Client: A phenylalanine on one of the target's strands lies amid the site I want to cover. The target is a bacterial IS200/IS605 family transposase.

Target sequence: MKKKFATKGRSVSGLKAHLVLTTKYRCKVFTSDMLNELHDIFADLMEKWDGDLVEFNGEADHIHLLFQYHPDVPLSNLVNNLKSVSSRKLRQQFSEELDKIYSKNVVWNSSYFIASCGGVTINQLKKYIENQDRPAG

My starting minibinder, 69 residues long: DDENYESLVIVTIVLYLLYIFVKRKDKKKLESFFKWLKENNVDVEINASSEEEFESAVLIALKEVEKLQ

Folding the sequences together gives this model.
Amino acid sequence: MKKKFATKGRSVSGLKAHLVLTTKYRCKVFTSDMLNELHDIFADLMEKWDGDLVEFNGEADHIHLLFQYHPDVPLSNLVNNLKSVSSRKLRQQFSEELDKIYSKNVVWNSSYFIASCGGVTINQLKKYIENQDRPAG
Amino acid sequence: DDENYESLVIVTIVLYLLYIFVKRKDKKKLESFFKWLKENNVDVEINASSEEEFESAVLIALKEVEKLQ
């Protein structure tokens, strides 16, 4: 038995993270076909990391991923892998379109946001907010 | 499904607070908020090479997660 796992969605080892990636220079690069391919690429990558892609949302200049991952995976390593592999695979299929926008083999901004909130509740956050706004006297 | 919604609400609140502290230039509250997050097992990472990139990353993420609600 995987003593660290309970059920799907309720396992401590099944932490969820939100990742937001933006295109280099915020160019409006992604077409629907590119976003569909990115969806497939990220789903496959999450499976290879023994995780699960829960949601994928994209616009022309950014994407949002919601995914499950193992707590012992360093998130920065996961993000670097997701960015590197997706950029390479996307360019393999859409190089003609991407080369019109970028002079180098790049798709993603270096900056990103990721958060894993498995240990906190909405009520704990509300309490934090209330404590920040309390008058000193 | 309910877990996905709760997670989205939590991330939205975290991003909103980050955005407020960044806009106010309140480095002390920003640092204490990161400390609080770490103490409460919330892993947040914003990779940015400048304050402008940091603010931009927070704002973009906030707008994206708000759309999903």

Consultant: That is target Phe113. Binder helices 1 and 3 touch it, and the binder's strand pairs with the backbone around it. Every structure and binding outcome here comes from computation rather than measurement.

Client: Does a candidate with the binder mutations Trp36→Asp, Glu45→Asp and Ala61→Ile have better affinity than the start?

Consultant: No, poorer predicted affinity, with no reliable bound arrangement. Trp36 in helix 2 had covered target Val120, Gln124, Leu125 and Tyr128, a largely nonpolar patch ill suited to aspartate. The strand's Glu45 had hydrogen-bonded to target Tyr112, and little Ala61 in helix 3 sat against target Val20 and Phe113. Any of the three could be responsible.

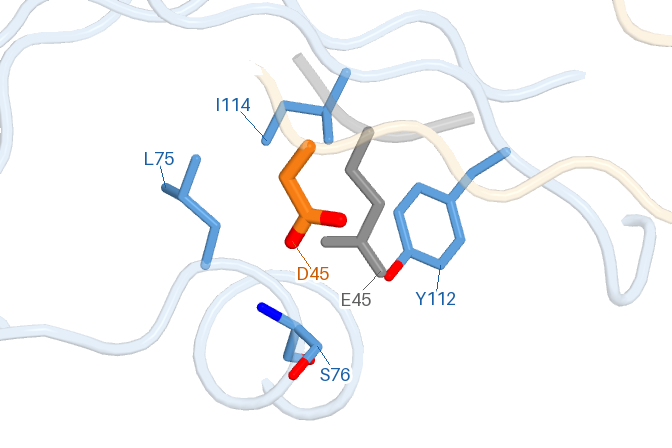
Glu45→Asp near target Tyr112 and Ile114, with the old side chain gray, the new one orange and target residues blue. In every panel, a dashed line is a polar contact in that particular model; only those that persist from model to model count as bonds in the text.

Client: What's the binding outcome of Glu6→Asp?

Consultant: No meaningful shift is predicted, so the start remains the incumbent. The shorter side chain in helix 1 loses its contact with target Ile122, which appears dispensable.

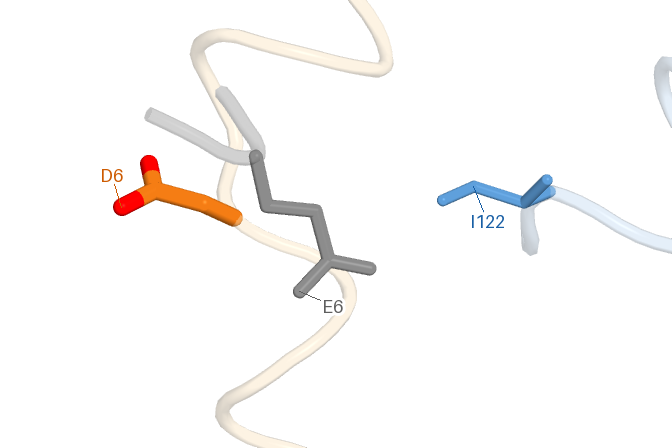
Glu6→Asp beside target Ile122.

Client: How would you characterise the impact of Asn47→Lys on the bound state?

Consultant: The modelled bound state is stabilised, making this the incumbent. This strand position keeps its backbone hydrogen bond and packing with target Tyr112, while binder Glu53 newly touches target Ser111. The end of the strand may be seated better.

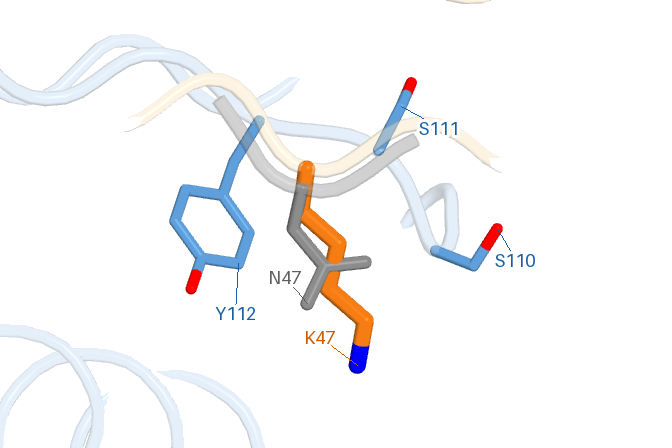
Asn47→Lys with target Ser110, Ser111 and Tyr112.

Client: Is Ile46→Leu better, worse or the same as the incumbent?

Consultant: Far worse, by prediction. Both side chains touch target Phe113, but binder Ser7 loses its hydrogen bond to target His18, and binder Leu17 leaves target Tyr128. Isoleucine branches next to the backbone, which suits a strand, so leucine may shift how the whole binder sits.

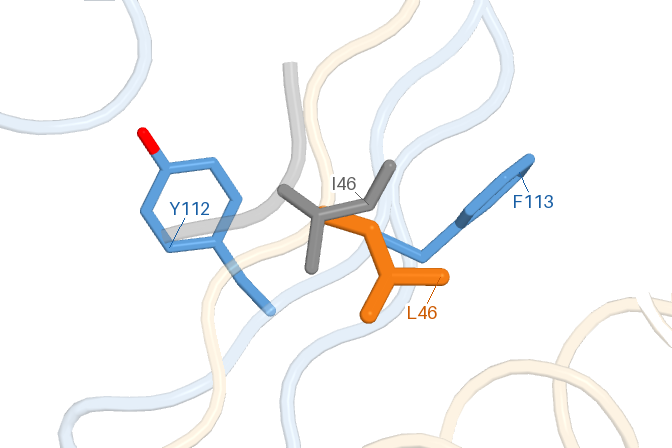
Ile46→Leu with target Tyr112 and Phe113.

Client: Where does Ser7→Lys stand relative to the incumbent?

Consultant: Behind it in predicted binding. Serine in helix 1 hydrogen-bonds to target His18, whereas lysine only grazes target Cys117 and Gly118. Binder Glu3 also loses its salt bridge to target Lys16. A positive charge may be unwelcome near that lysine.

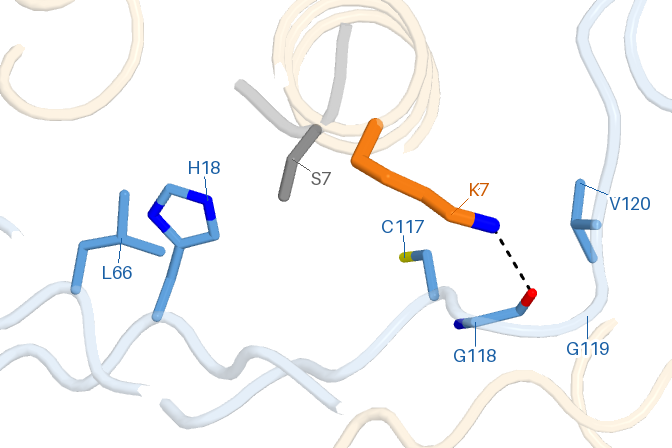
Ser7→Lys with target His18, Cys117 and Gly118.

Client: Does Val65→Met give better affinity than the incumbent has?

Consultant: Yes, far better predicted affinity, and it is carried forward. Valine in helix 3 scarcely reaches target His64, while methionine lies against both that ring and target His18. Its longer, flexible side chain probably fills space that valine leaves empty.

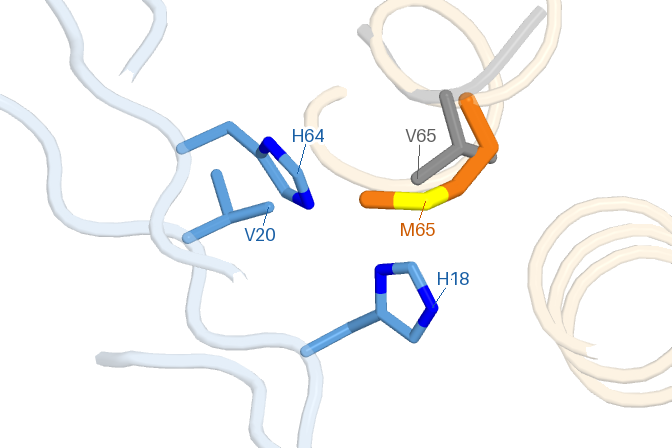
Val65→Met with target His18, Val20 and His64.

Client: What's the outcome of Val44→Glu, Glu45→Lys and Glu64→Lys together?

Consultant: A large predicted reduction in binding, with no dependable placement of the binder. Val44 had touched target Ala115, while Glu45 and Glu64 hydrogen-bonded to target Tyr112 and His62 respectively. Charging a nonpolar strand position could be costly, but so could either charge reversal.

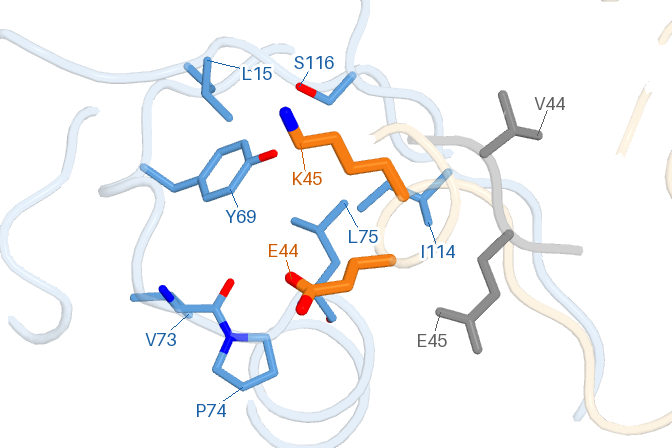
Glu45→Lys and Val44→Glu, laid onto the earlier design's pose, near target Leu75, Ile114 and Ser116.

Client: How do Ile46→Val, Ser56→Asp and Glu64→Val affect the bound state?

Consultant: It is predicted to be stabilised, and all three join the incumbent. Glu64 in helix 3 had sat close to the like charge of target Glu59. Valine gives up the hydrogen bond to target His62 but removes that charge and nestles against target Val20 and His62. Val46 keeps the branching and the contact with target Phe113, and position 56 has no lasting contact either way. Relief of repulsion is plausible, though no mutation is isolated.

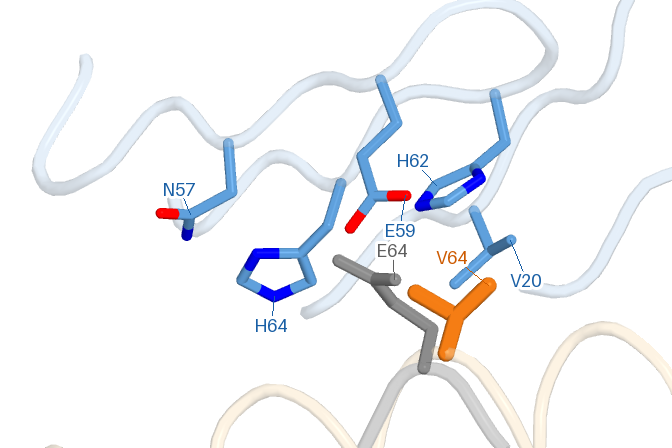
Glu64→Val with target Val20, Glu59 and His62.

Client: Is Glu45→Ile better, worse or the same?

Consultant: About the same in predicted binding, so glutamate stays. Isoleucine loses the hydrogen bond to target Tyr112 but rests against target Ser76, Tyr112 and Ile114. Backbone pairing with Ile114 survives, and may matter more.

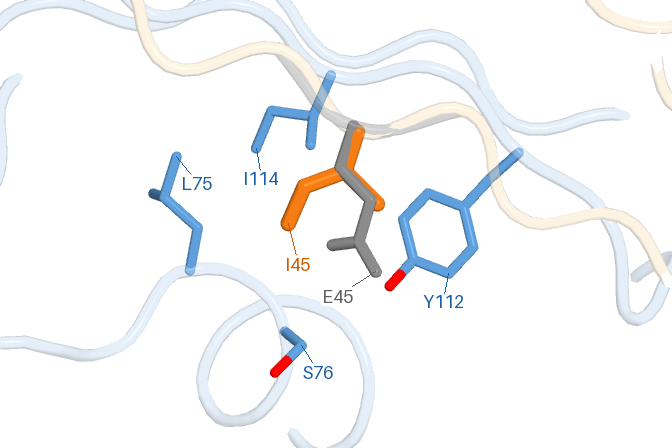
Glu45→Ile with target Ser76, Tyr112 and Ile114.

Client: Where does a candidate with Asn4→Asp, Ser7→Met and Asn41→Gly stand?

Consultant: Level with the incumbent, as computed, so it is not kept. Asp4 forms a salt bridge with target Lys16, Met7 spreads over target His18 and its neighbours, and Gly41 in a loop makes a backbone hydrogen bond to target Gly118. Binder Leu8 and Val11 leave His18, perhaps cancelling the gains.

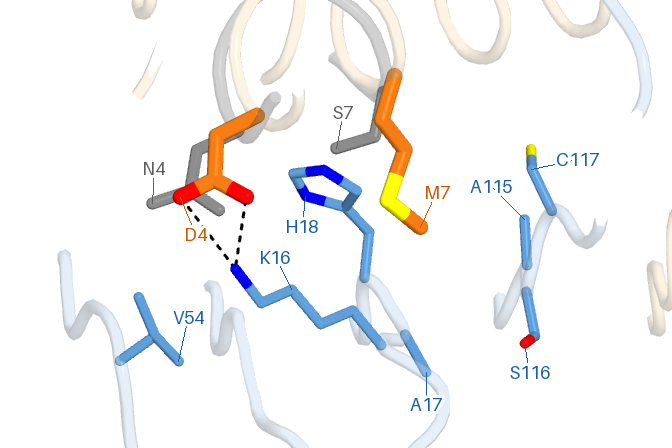
Ser7→Met and Asn4→Asp with target Lys16, Ala17 and His18.

Client: Do Asn41→Tyr, Glu45→Met and Val46→Glu give better affinity?

Consultant: No, far poorer predicted affinity. Tyr41 meets target Gly119, but Met45 keeps only its backbone bond to target Ile114, and Glu46 hardly reaches target Phe113. I suspect the charge beside that aromatic ring, although the effects cannot be separated.

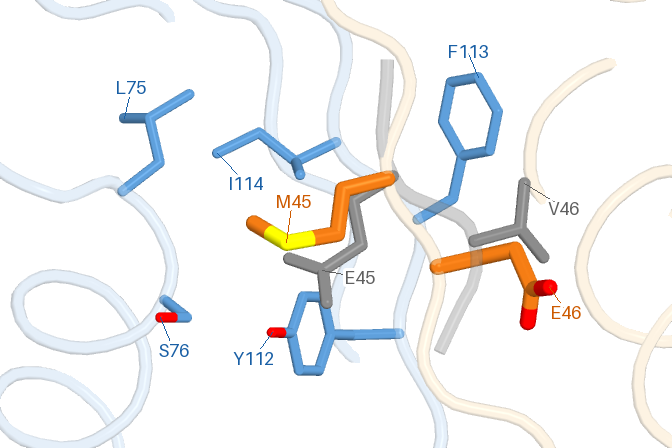
Glu45→Met and Val46→Glu with target Tyr112, Phe113 and Ile114.

Client: What's the binding outcome of Val11→Ala?

Consultant: No meaningful shift is expected, and valine stays. From helix 1 it touches target His18, Phe113, Ala115 and Cys117, whereas alanine retains only His18. The contacts don't explain why that costs so little.

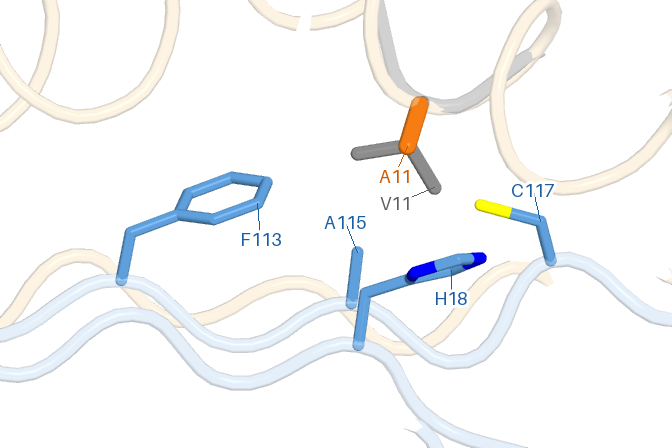
Val11→Ala with target His18, Phe113, Ala115 and Cys117.

Client: How would you characterise the impact of Asn4→Asp alone?

Consultant: The modelled bound state is essentially unaltered, so asparagine remains. Early in helix 1, a hydrogen bond to target Lys16 becomes a salt bridge, and contact with target Leu66 persists. The cost of stripping water from the charges may offset their attraction.

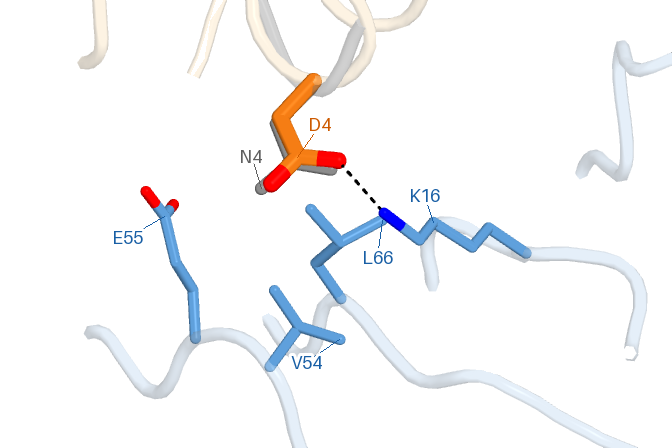
Asn4→Asp with target Lys16 and Leu66.

Client: Is Ile60→Thr better, worse or the same?

Consultant: The same, by prediction, and the incumbent holds. Isoleucine in helix 3 leans on target Thr22 and Arg26, while threonine hydrogen-bonds to that arginine, apparently an even trade.

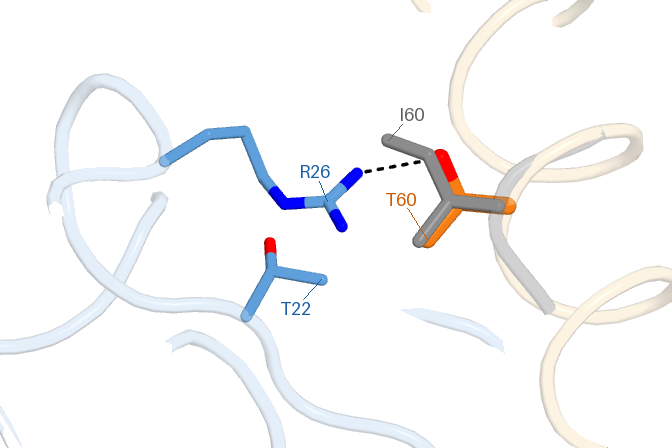
Ile60→Thr with target Thr22 and Arg26.

Client: Where does Ser7→Met stand by itself?

Consultant: Level in predicted binding, so serine stays. Methionine replaces the hydrogen bond with packing against target Lys16, Ala17 and His18. That suggests lysine's trouble here comes from its charge more than its length or the missing bond.

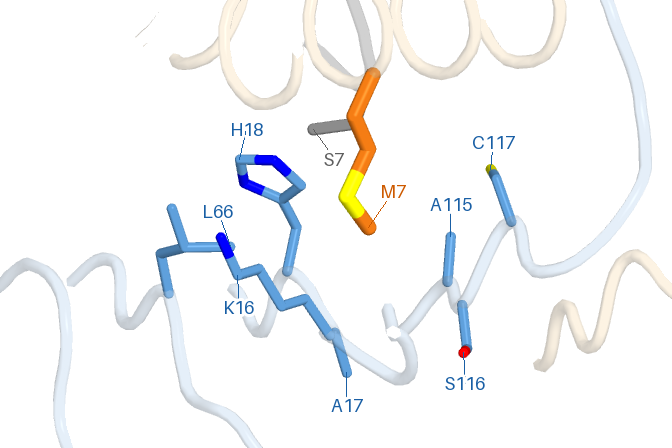
Ser7→Met with target Lys16, Ala17 and His18.

Client: Does Asn41→Gly alone give better affinity?

Consultant: No, about equal predicted affinity, and it is set aside. Either residue merely brushes target Ser116, Gly118 and Gly119, and the backbone bond seen in the combined candidate does not appear.

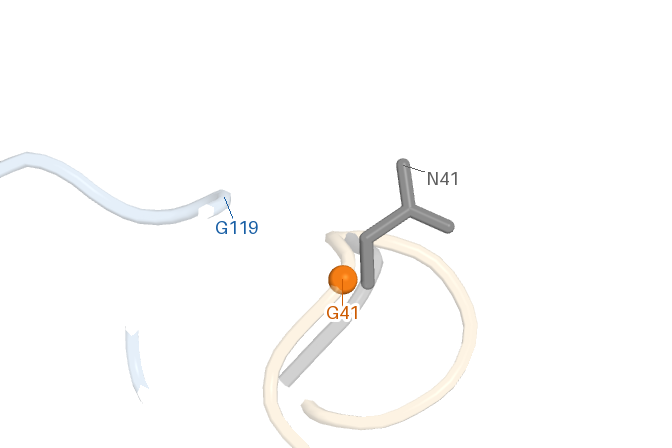
Asn41→Gly beside target Gly119.

Client: What's the outcome of Val11→Pro, Phe21→Val and Glu45→Pro?

Consultant: A large predicted reduction, with no trustworthy bound structure. Proline lacks the backbone amide hydrogen, so it could disrupt helix 1 at position 11 and the pairing with target Ile114 at position 45. Phe21, also in helix 1, had only skimmed target Tyr128 and Gln132. The prolines are likely culprits, though neither is isolated.

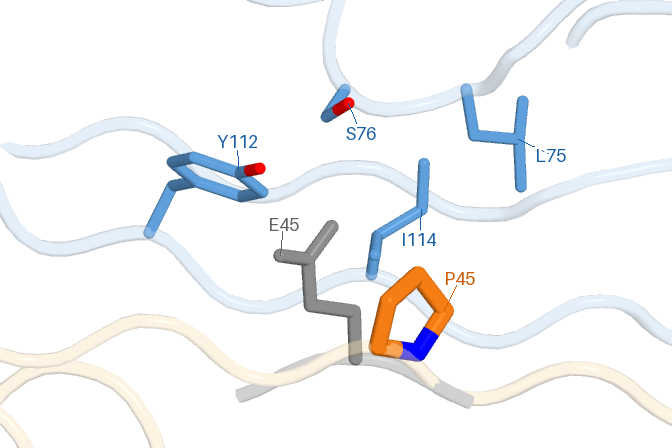
Glu45→Pro near target Tyr112 and Ile114.

Client: Which design comes out best overall?

Consultant: The one carrying Ile46→Val, Asn47→Lys, Ser56→Asp, Glu64→Val and Val65→Met, which is predicted to bind far better than the start.

Its sequence: DDENYESLVIVTIVLYLLYIFVKRKDKKKLESFFKWLKENNVDVEVKASSEEEFEDAVLIALKVMEKLQ

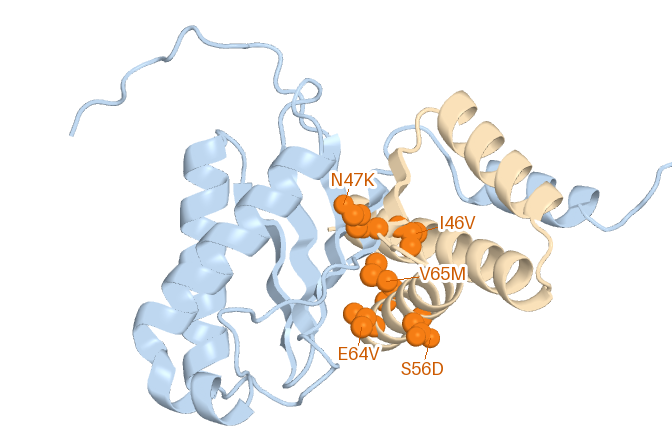
The whole final complex, with the target pale blue, the binder pale orange and side chains that differ from the start as orange spheres.

Client: So what does this target want from a binder?

Consultant: The predictions favor a strand paired with target Tyr112, Ile114 and Ser116, bearing valine or isoleucine at binder position 46 against target Phe113, and lysine at 47. In helix 3 they favor methionine at 65 reaching target His18 and, less certainly, valine at 64 near target Val20. Binder Ile10, Leu17 and Trp36 supply nonpolar cover from target Val120 to Ile129, though their individual worth is untested.

Binder positions 4, 6, 11, 41, 45 and 60 each tolerate some change without predicted gain. The predictions argue against leucine at 46 and lysine at 7. On the weaker evidence of combined mutations, they also discourage acidic residues at 36, 44 and 46, and proline within helix 1 or the pairing strand.